# Nanobody substitutions against cysteine proteinase inhibitor 3

Target, cysteine proteinase inhibitor 3 from Pentapetalae (possibly a single domain): MESKTFWIVTLLLCGTIQLAICRSEEKSTEKTMMLGGVHDLRGNQNSGEIESLARFAIQEHNKQQNKILEFKKIVKAREQVVAGTMYHLTLEAKEGDQTKNFEAKVWVKPWMNFKQLQEFKESSS

Starting nanobody (VHH): QVQLQESGGGSVQAGGSLKLSCAASGRTSGIALMGWFRQAPGQDREFVATISWGGSTDYADSVKGRFTISRDNAKNTGYLQMNSLKPEDTAVYYCAAIEFLGGGALRYKIYWGQGTQVTVSS

Folding the sequences together gives this model.
Amino acid sequence: MESKTFWIVTLLLCGTIQLAICRSEEKSTEKTMMLGGVHDLRGNQNSGEIESLARFAIQEHNKQQNKILEFKKIVKAREQVVAGTMYHLTLEAKEGDQTKNFEAKVWVKPWMNFKQLQEFKESSS
Amino acid sequence: QVQLQESGGGSVQAGGSLKLSCAASGRTSGIALMGWFRQAPGQDREFVATISWGGSTDYADSVKGRFTISRDNAKNTGYLQMNSLKPEDTAVYYCAAIEFLGGGALRYKIYWGQGTQVTVSS
Repeated sequence: MESKTFWIVTLLLCGTIQLAICRSEEKSTEKTMMLGGVHDLRGNQNSGEIESLARFAIQEHNKQQNKILEFKKIVKAREQVVAGTMYHLTLEAKEGDQTKNFEAKVWVKPWMNFKQLQEFKESSS
Repeated sequence: QVQLQESGGGSVQAGGSLKLSCAASGRTSGIALMGWFRQAPGQDREFVATISWGGSTDYADSVKGRFTISRDNAKNTGYLQMNSLKPEDTAVYYCAAIEFLGGGALRYKIYWGQGTQVTVSS
């Protein structure tokens, strides 16, 4: 039976189909990012840099609203390309004796040494 | 990498208009933002405007309402329409292309054009 060459070619074709699917998904994710969709953080982003943005958000909120929130941790972080980058942060912070969750949006343009708190609100549950 | 070529600079009287163009070539597929910066003699380079691939824009306060940034993604070309020009708008205008290096705005690279002179006389 002359099938050995056929199976080798079939296995190679199946492998190339998987590579094409992976490339298609990679291109779709890149398009979503380029069109300004909100997505999870990419790559080996340093948690210290995101923590710095979270602490900035809390400091700005405390100053602007005359509050005394104490940063606890980042629950979730996402990013969005918007003439700069918008960071969408879910934070846990202490208000008095209560620990609560908050949503913050921080706009960053590092070429201007600029960051600005765009939104800060308590999230339900 | 990415090469940027500005055009459209020149001299106009106060109240006039100019339109700058910036053609990008080379490896352009990863360019998230295009922008314009300017530098007057003896001053630091300052931000003027940026536009994302999806059309989101940002402007310096000093140019809001007078300048409009746009881009043609098919041509890899950015534009800056400058209306109601003032003598303080006199500067060398630099096109910029901004590539994010896997960390959004926290890790980035800027490619610069050579600059085009804009002179606004009273």

The site combines helical target residues (Met34, Leu35, Glu49, Leu53), strand residues (Glu79, Val81, Thr85, Tyr87, Trp107 to Lys109) and loops (Arg42, Val82 to Gly84, Pro110 to Met112). At the start, the nanobody's CDR2 lies against Met34, Leu35, Val82 and Lys109, while CDR3 reaches from Trp111 across to Glu49. Numbering is sequential along each chain and follows no antibody scheme.

All structures and binding changes here come from computational modelling, and none is measured. Each variant is made from, and compared with, the best design so far, called the template.

## Y108V

With valine replacing Tyr108 in CDR3, the modelled interaction is essentially unchanged. Tyrosine rests on the target's Pro110 and Trp111, whereas the shorter valine reaches only Pro110. New contacts elsewhere, including the binder's Thr50 against Trp111, may make up the difference. The template keeps tyrosine.

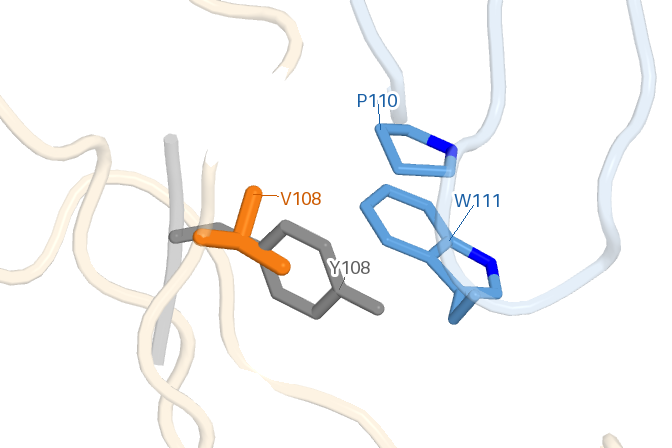
Y108V beside the target's Pro110 and Trp111, with the old side chain in gray, the new one in orange and target residues in blue. Throughout, dashed lines are the polar contacts of just the one model drawn; a bond that most other predictions lack is treated as absent in the text.

## L33Y

Tyrosine in place of CDR1's Leu33 is expected to give a weaker binder. Leucine fits among the target's nonpolar Val81, Ala83 and Trp111, where a long, rigid ring with a hydroxyl may lack room. The variant has no reliable pose to confirm this, and Leu33 stays.

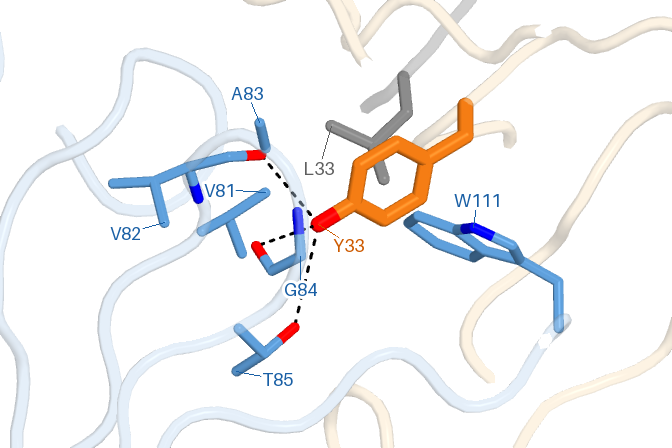
L33Y with the target's Val81 to Thr85 and Trp111.

## D58E

Lengthening CDR2's Asp58 to glutamate weakens the modelled interaction. Aspartate lies against the target's Trp107 and forms a salt bridge with its Lys109. The variant cannot be placed with confidence, but since the charge is preserved, the reach of the side chain probably matters too.

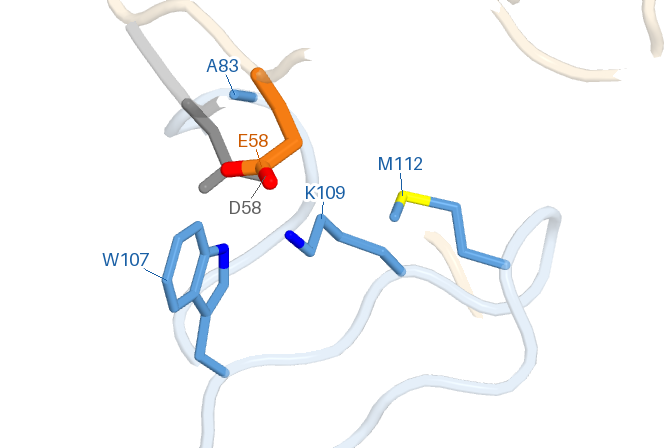
D58E near the target's Trp107, Lys109 and Met112.

## D58K

Lysine at the same position is also expected to bind more weakly. Its placement is uncertain, but it would swap the salt bridge for a positive charge facing the target's own Lys109, a likely source of repulsion. The template retains Asp58.

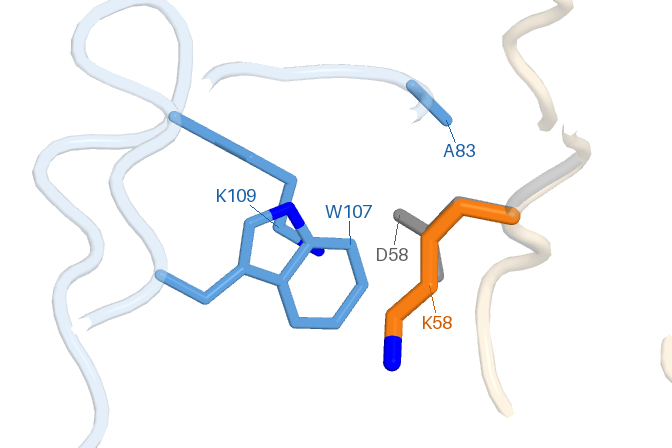
D58K overlaid on the template's pose, with the target's Ala83, Trp107 and Lys109.

## A32L and G54F

Combining leucine at Ala32 in CDR1 with phenylalanine at Gly54 in CDR2 leaves predicted binding about level. Alanine only grazes the target's Met34 and Val81, while leucine packs against both and Met33. Phenylalanine meets the target's Leu35, Gly36 and Val82, but glycine's backbone hydrogen bond to Met34 disappears. The added packing and the lost bond may cancel, and neither substitution is kept.

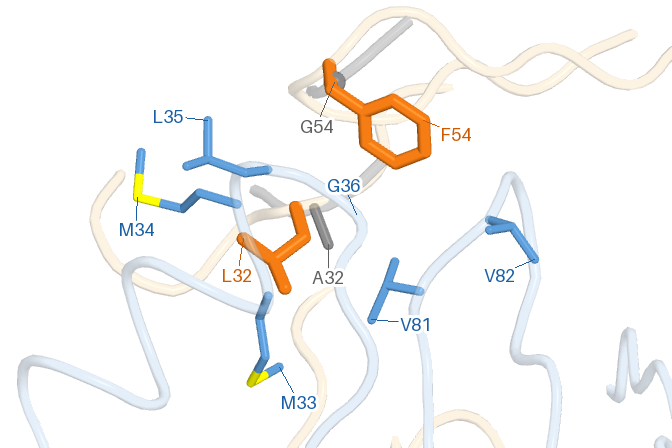
A32L and G54F beside the target's Met33 to Gly36, Val81 and Val82.

## A105P

Proline for Ala105 in CDR3 is expected to make a stronger binder. Alanine touches the target's Thr85 and Pro110, with a backbone hydrogen bond to Thr85. Proline sits instead against Glu49, Leu53, Tyr87 and Val108, a largely nonpolar patch well suited to its ring.

Nearby, the binder's Gly103 and Gly104 gain backbone hydrogen bonds to the target's Glu79 and Tyr87, respectively. Proline's restricted backbone may hold the loop in a shape that allows these bonds. This variant becomes the template.

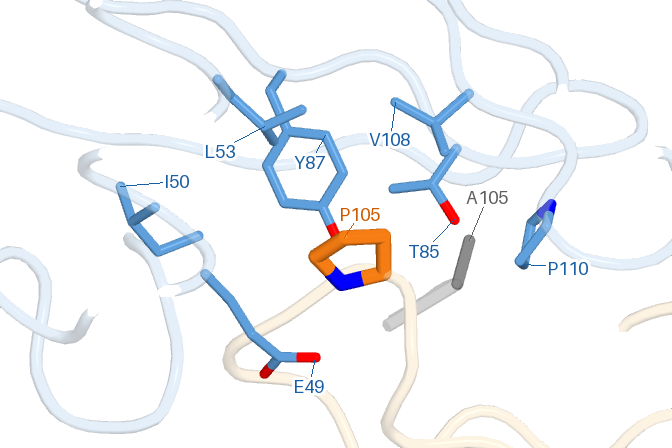
A105P among the target's Glu49, Leu53, Thr85, Tyr87, Val108 and Pro110.

## G104I

The modelled interaction gets much weaker when CDR3's Gly104 becomes isoleucine, and no dependable pose emerges. Glycine hydrogen-bonds through its backbone to the target's Tyr87. A branched side chain could obstruct that close approach or forbid the bend the loop needs, so glycine remains.

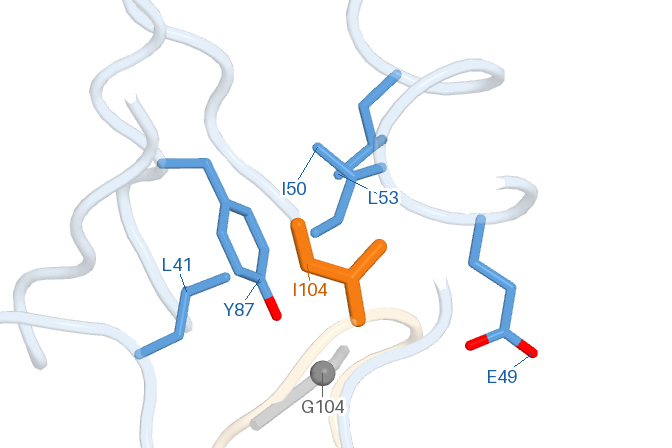
G104I near the target's Leu41, Glu49, Ile50, Leu53 and Tyr87.

## G54P

Putting proline at Gly54 in CDR2 is expected to yield a weaker binder. Glycine bonds backbone to backbone with the target's Met34, and the proline variant has no trustworthy pose. The earlier phenylalanine variant loses that bond at no net cost, so proline may suffer from distorting the turn or from offering no compensating packing. It is not adopted.

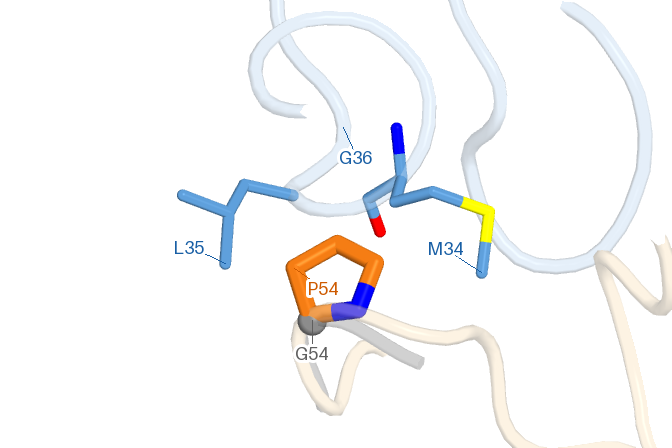
G54P superimposed on the template's pose, beside the target's Met34, Leu35 and Gly36.

## S52T

Changing CDR2's Ser52 to threonine makes the modelled interaction far weaker. Serine only brushes the target's Val81 and Ala83, and the variant's position is unresolved, so contacts do not explain the size of the loss. The extra methyl group may crowd a tight spot. Serine stays.

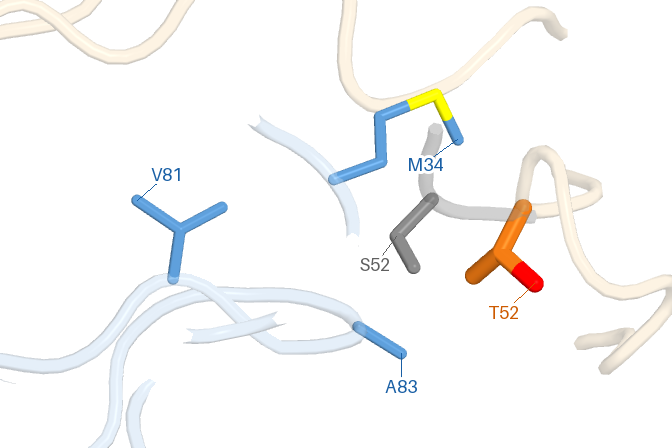
S52T with the target's Met34, Val81 and Ala83.

## G104S

A serine at Gly104 is expected to weaken binding. It makes only glancing contact with the target's Glu49 and Tyr87, and glycine's hydrogen bond to Tyr87 is gone. So are the backbone bonds from the binder's Gly103 to Glu79 and from its Leu106 to Glu49. Even a small side chain seems to unsettle this turn, and the template keeps Gly104.

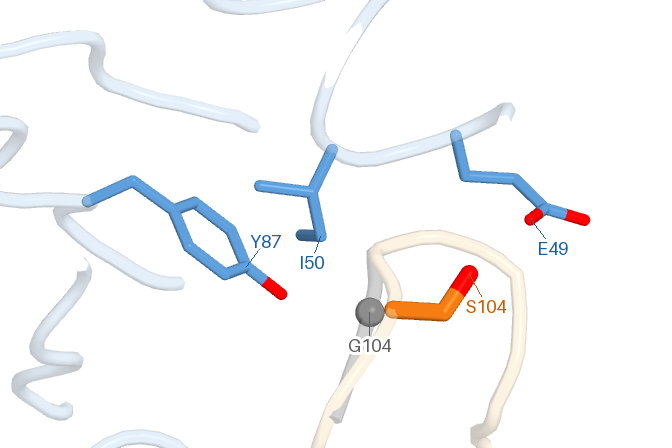
G104S next to the target's Glu49, Ile50 and Tyr87.

## A32L and G54P

Pairing leucine at Ala32 with proline at Gly54 is expected to produce a much weaker binder. The template's light contact from Ala32 and backbone bond from Gly54 both involve the target's Met34, and the variant has no credible pose. The drop exceeds that for G54P alone, suggesting that leucine adds strain in this combination. Both are set aside.

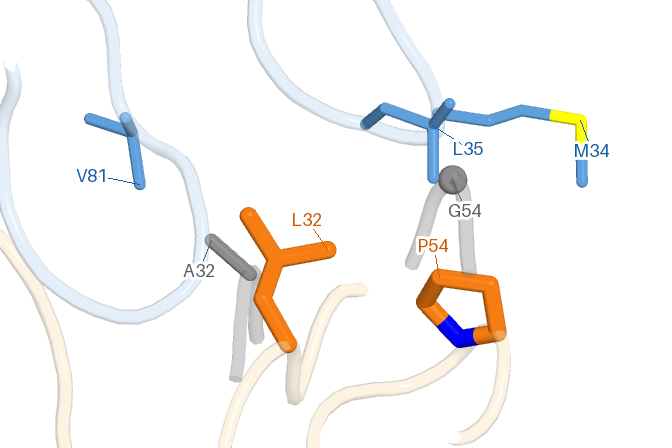
A32L and G54P near the target's Met34, Leu35 and Val81.

## D58G

Replacing Asp58 with glycine sharply weakens the modelled interaction. The pose is uncertain, but glycine has no side chain to pair with the target's Lys109 or lean on its Trp107. Together with the glutamate and lysine variants, this points to a need for a short acid, and aspartate is retained.

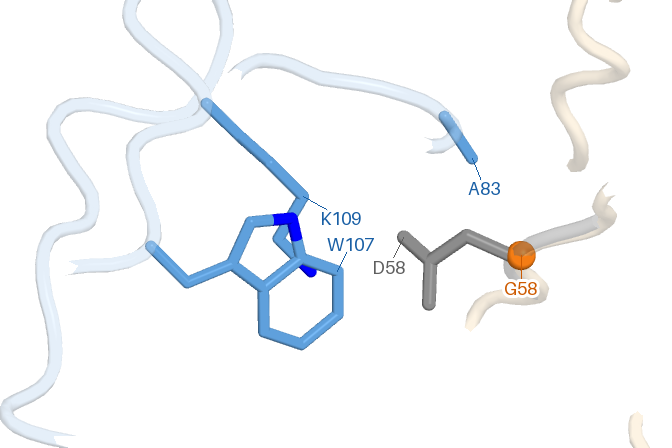
D58G laid over the template's pose, with the target's Ala83, Trp107 and Lys109.

## F100L

With leucine for Phe100 in CDR3, the modelled interaction gets stronger. Phenylalanine touches the target's Val81, Gly84 and Trp111, and leucine keeps only Val81. The binder's Tyr108 gains contact with Trp111, while its Leu33 loses Val81. These contacts do not clearly account for the gain, though a smaller nonpolar side chain may let its neighbours settle better. The template now carries Leu100 and Pro105.

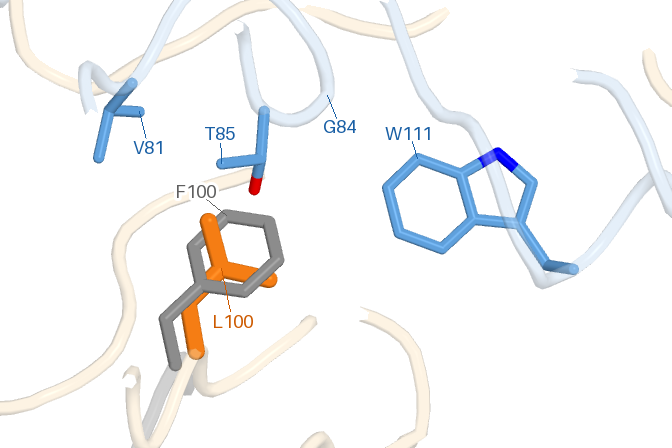
F100L beside the target's Val81, Gly84, Thr85 and Trp111.

## S52W and P105S

Tryptophan at Ser52 together with serine at Pro105 is expected to bind far more weakly, and the complex cannot be modelled with confidence. Tryptophan brings great bulk to where serine skims the target's Val81 and Ala83. Serine at 105 removes the ring that rests on the target's Glu49, Leu53, Tyr87 and Val108. Either could be responsible, and neither is carried forward.

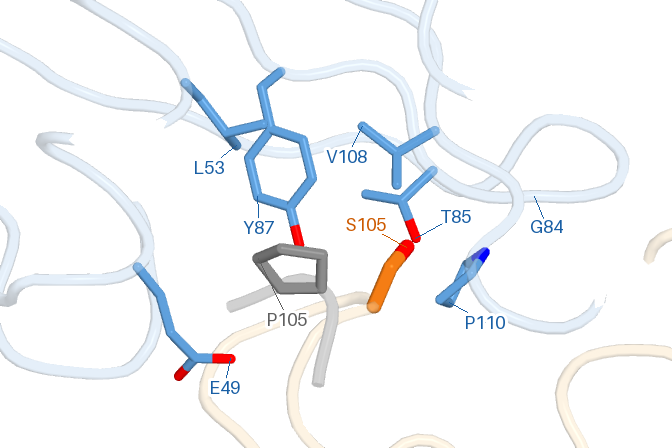
P105S overlaid on the template's pose, with the target's Glu49, Leu53, Tyr87 and Val108.

## P105V

Valine at Pro105 makes the modelled interaction weaker. It still packs against the target's Glu49, Leu53 and Tyr87 and adds a backbone hydrogen bond to Glu49, but misses Val108. The binder's Gly103, Gly104 and Leu106 all lose their backbone bonds to the target. Proline thus appears to shape the loop as well as fill the patch, and it stays.

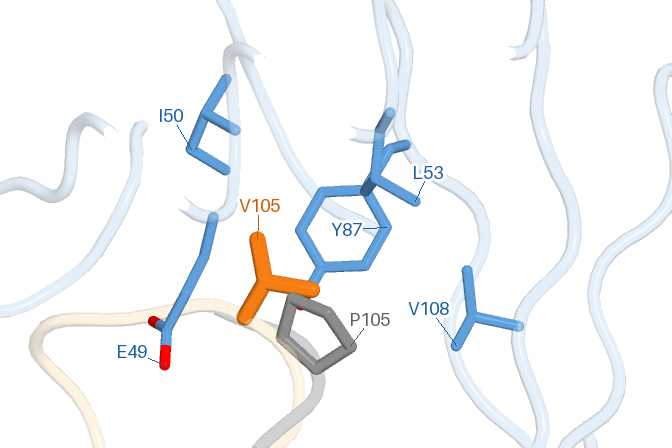
P105V among the target's Glu49, Ile50, Leu53, Tyr87 and Val108.

## S56A

Trimming CDR2's Ser56 to alanine makes no appreciable difference to predicted binding. Both residues pack against the target's Val82, so the hydroxyl seems dispensable in this template. Serine is left in place.

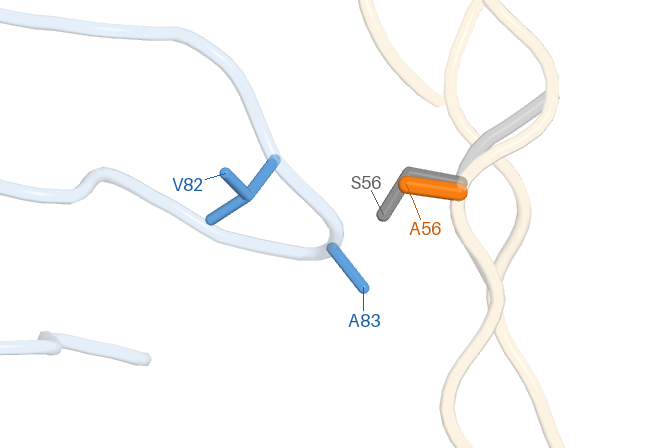
S56A beside the target's Val82 and Ala83.

## Y108L

The variant with leucine at Tyr108 is expected to be a weaker binder. Leucine touches the target's Pro110 and Trp111, as tyrosine does. The binder's Leu33 shifts from Trp111 to Val81, its Thr50 meets Trp111, and its Leu100 gains a backbone bond to Arg42. The contacts give no clear cause, and valine's neutral result on an earlier template argues against a strict need for an aromatic ring. Tyrosine is kept.

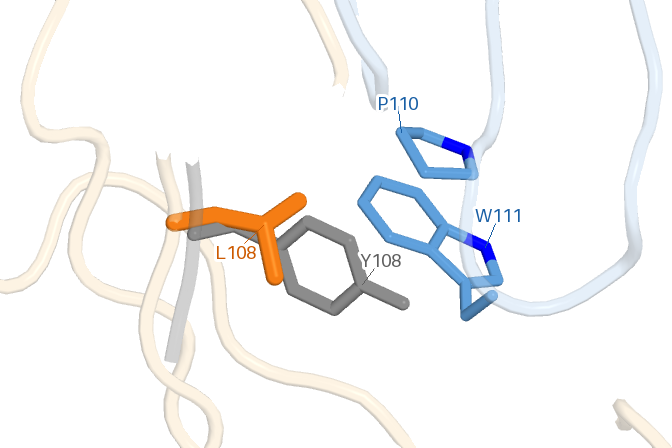
Y108L against the target's Pro110 and Trp111.

## T50D and L106N

Aspartate for Thr50 in CDR2, combined with asparagine for Leu106 in CDR3, is expected to give a much stronger binder. Threonine scarcely reaches the target's Ala83 and Trp111, whereas aspartate forms a salt bridge with Lys109, alongside the one from the binder's Asp58. Leu106 packs against the target's Glu49 and bonds to it through the backbone. Asparagine keeps the packing and hydrogen-bonds through its side chain, a natural match for a carboxylate.

Elsewhere, the binder's Ile110 gains contact with Trp111, its Phe37 loses that contact, and its Pro105 leaves Val108. Both substitutions are chemically plausible, but their contributions cannot be separated. Both enter the template.

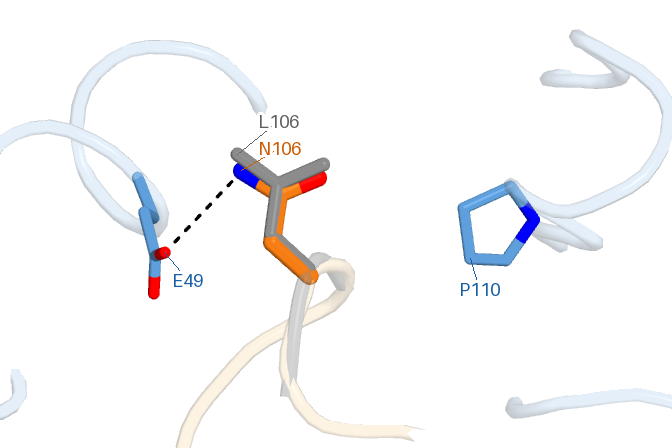
L106N with the target's Glu49 and Pro110.

## The resulting design

The best design overall carries T50D, F100L, A105P and L106N. It is expected to be a far stronger binder than the starting nanobody, and its interface is predicted with confidence.

Final sequence: QVQLQESGGGSVQAGGSLKLSCAASGRTSGIALMGWFRQAPGQDREFVADISWGGSTDYADSVKGRFTISRDNAKNTGYLQMNSLKPEDTAVYYCAAIELLGGGPNRYKIYWGQGTQVTVSS

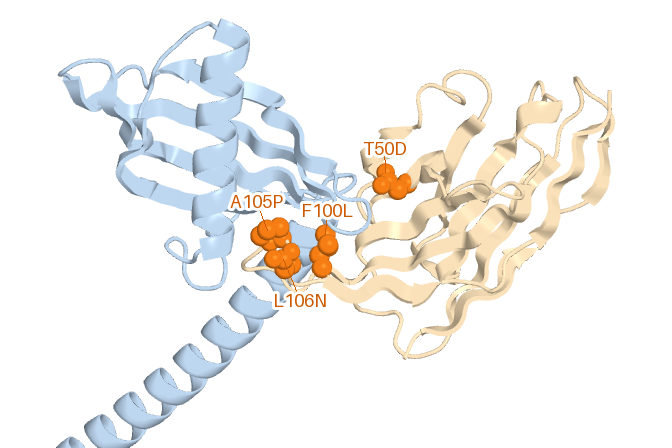
The whole final complex, with the target in pale blue, the binder in pale orange and side chains that differ from the start as orange spheres.

## What the predictions favor against this target

The predictions favor short acids facing the target's Lys109. The binder's Asp58 has the clearest support, since a longer acid, a base and glycine all fare worse. Asp50 supplies another salt bridge, though it is tested only together with Asn106.

The target's Val81, Ala83 and Trp111 call for nonpolar cover of moderate size, with leucine preferred over the aromatic residues tried at binder positions 33 and 100. The binder's Ile98, Tyr108 and Ile110 also surround Trp111, while its Phe37 and Phe47 meet Met112 and its Trp53 rests on Met34 and Leu35.

In CDR3, the favored turn has glycine at 104 and proline at 105, placing backbone hydrogen bonds on the target's Glu79 and Tyr87 and the proline ring against Leu53. The target's Glu49 takes polar partners, a hydrogen bond from the binder's Asn106 and a salt bridge from its Arg107.

The modelling argues against side chains at binder position 104, residues larger than serine at 52, proline at 54 and leucine at 108. Alanine at 56 appears tolerated, and extra packing at 32 and 54 brings no predicted net gain.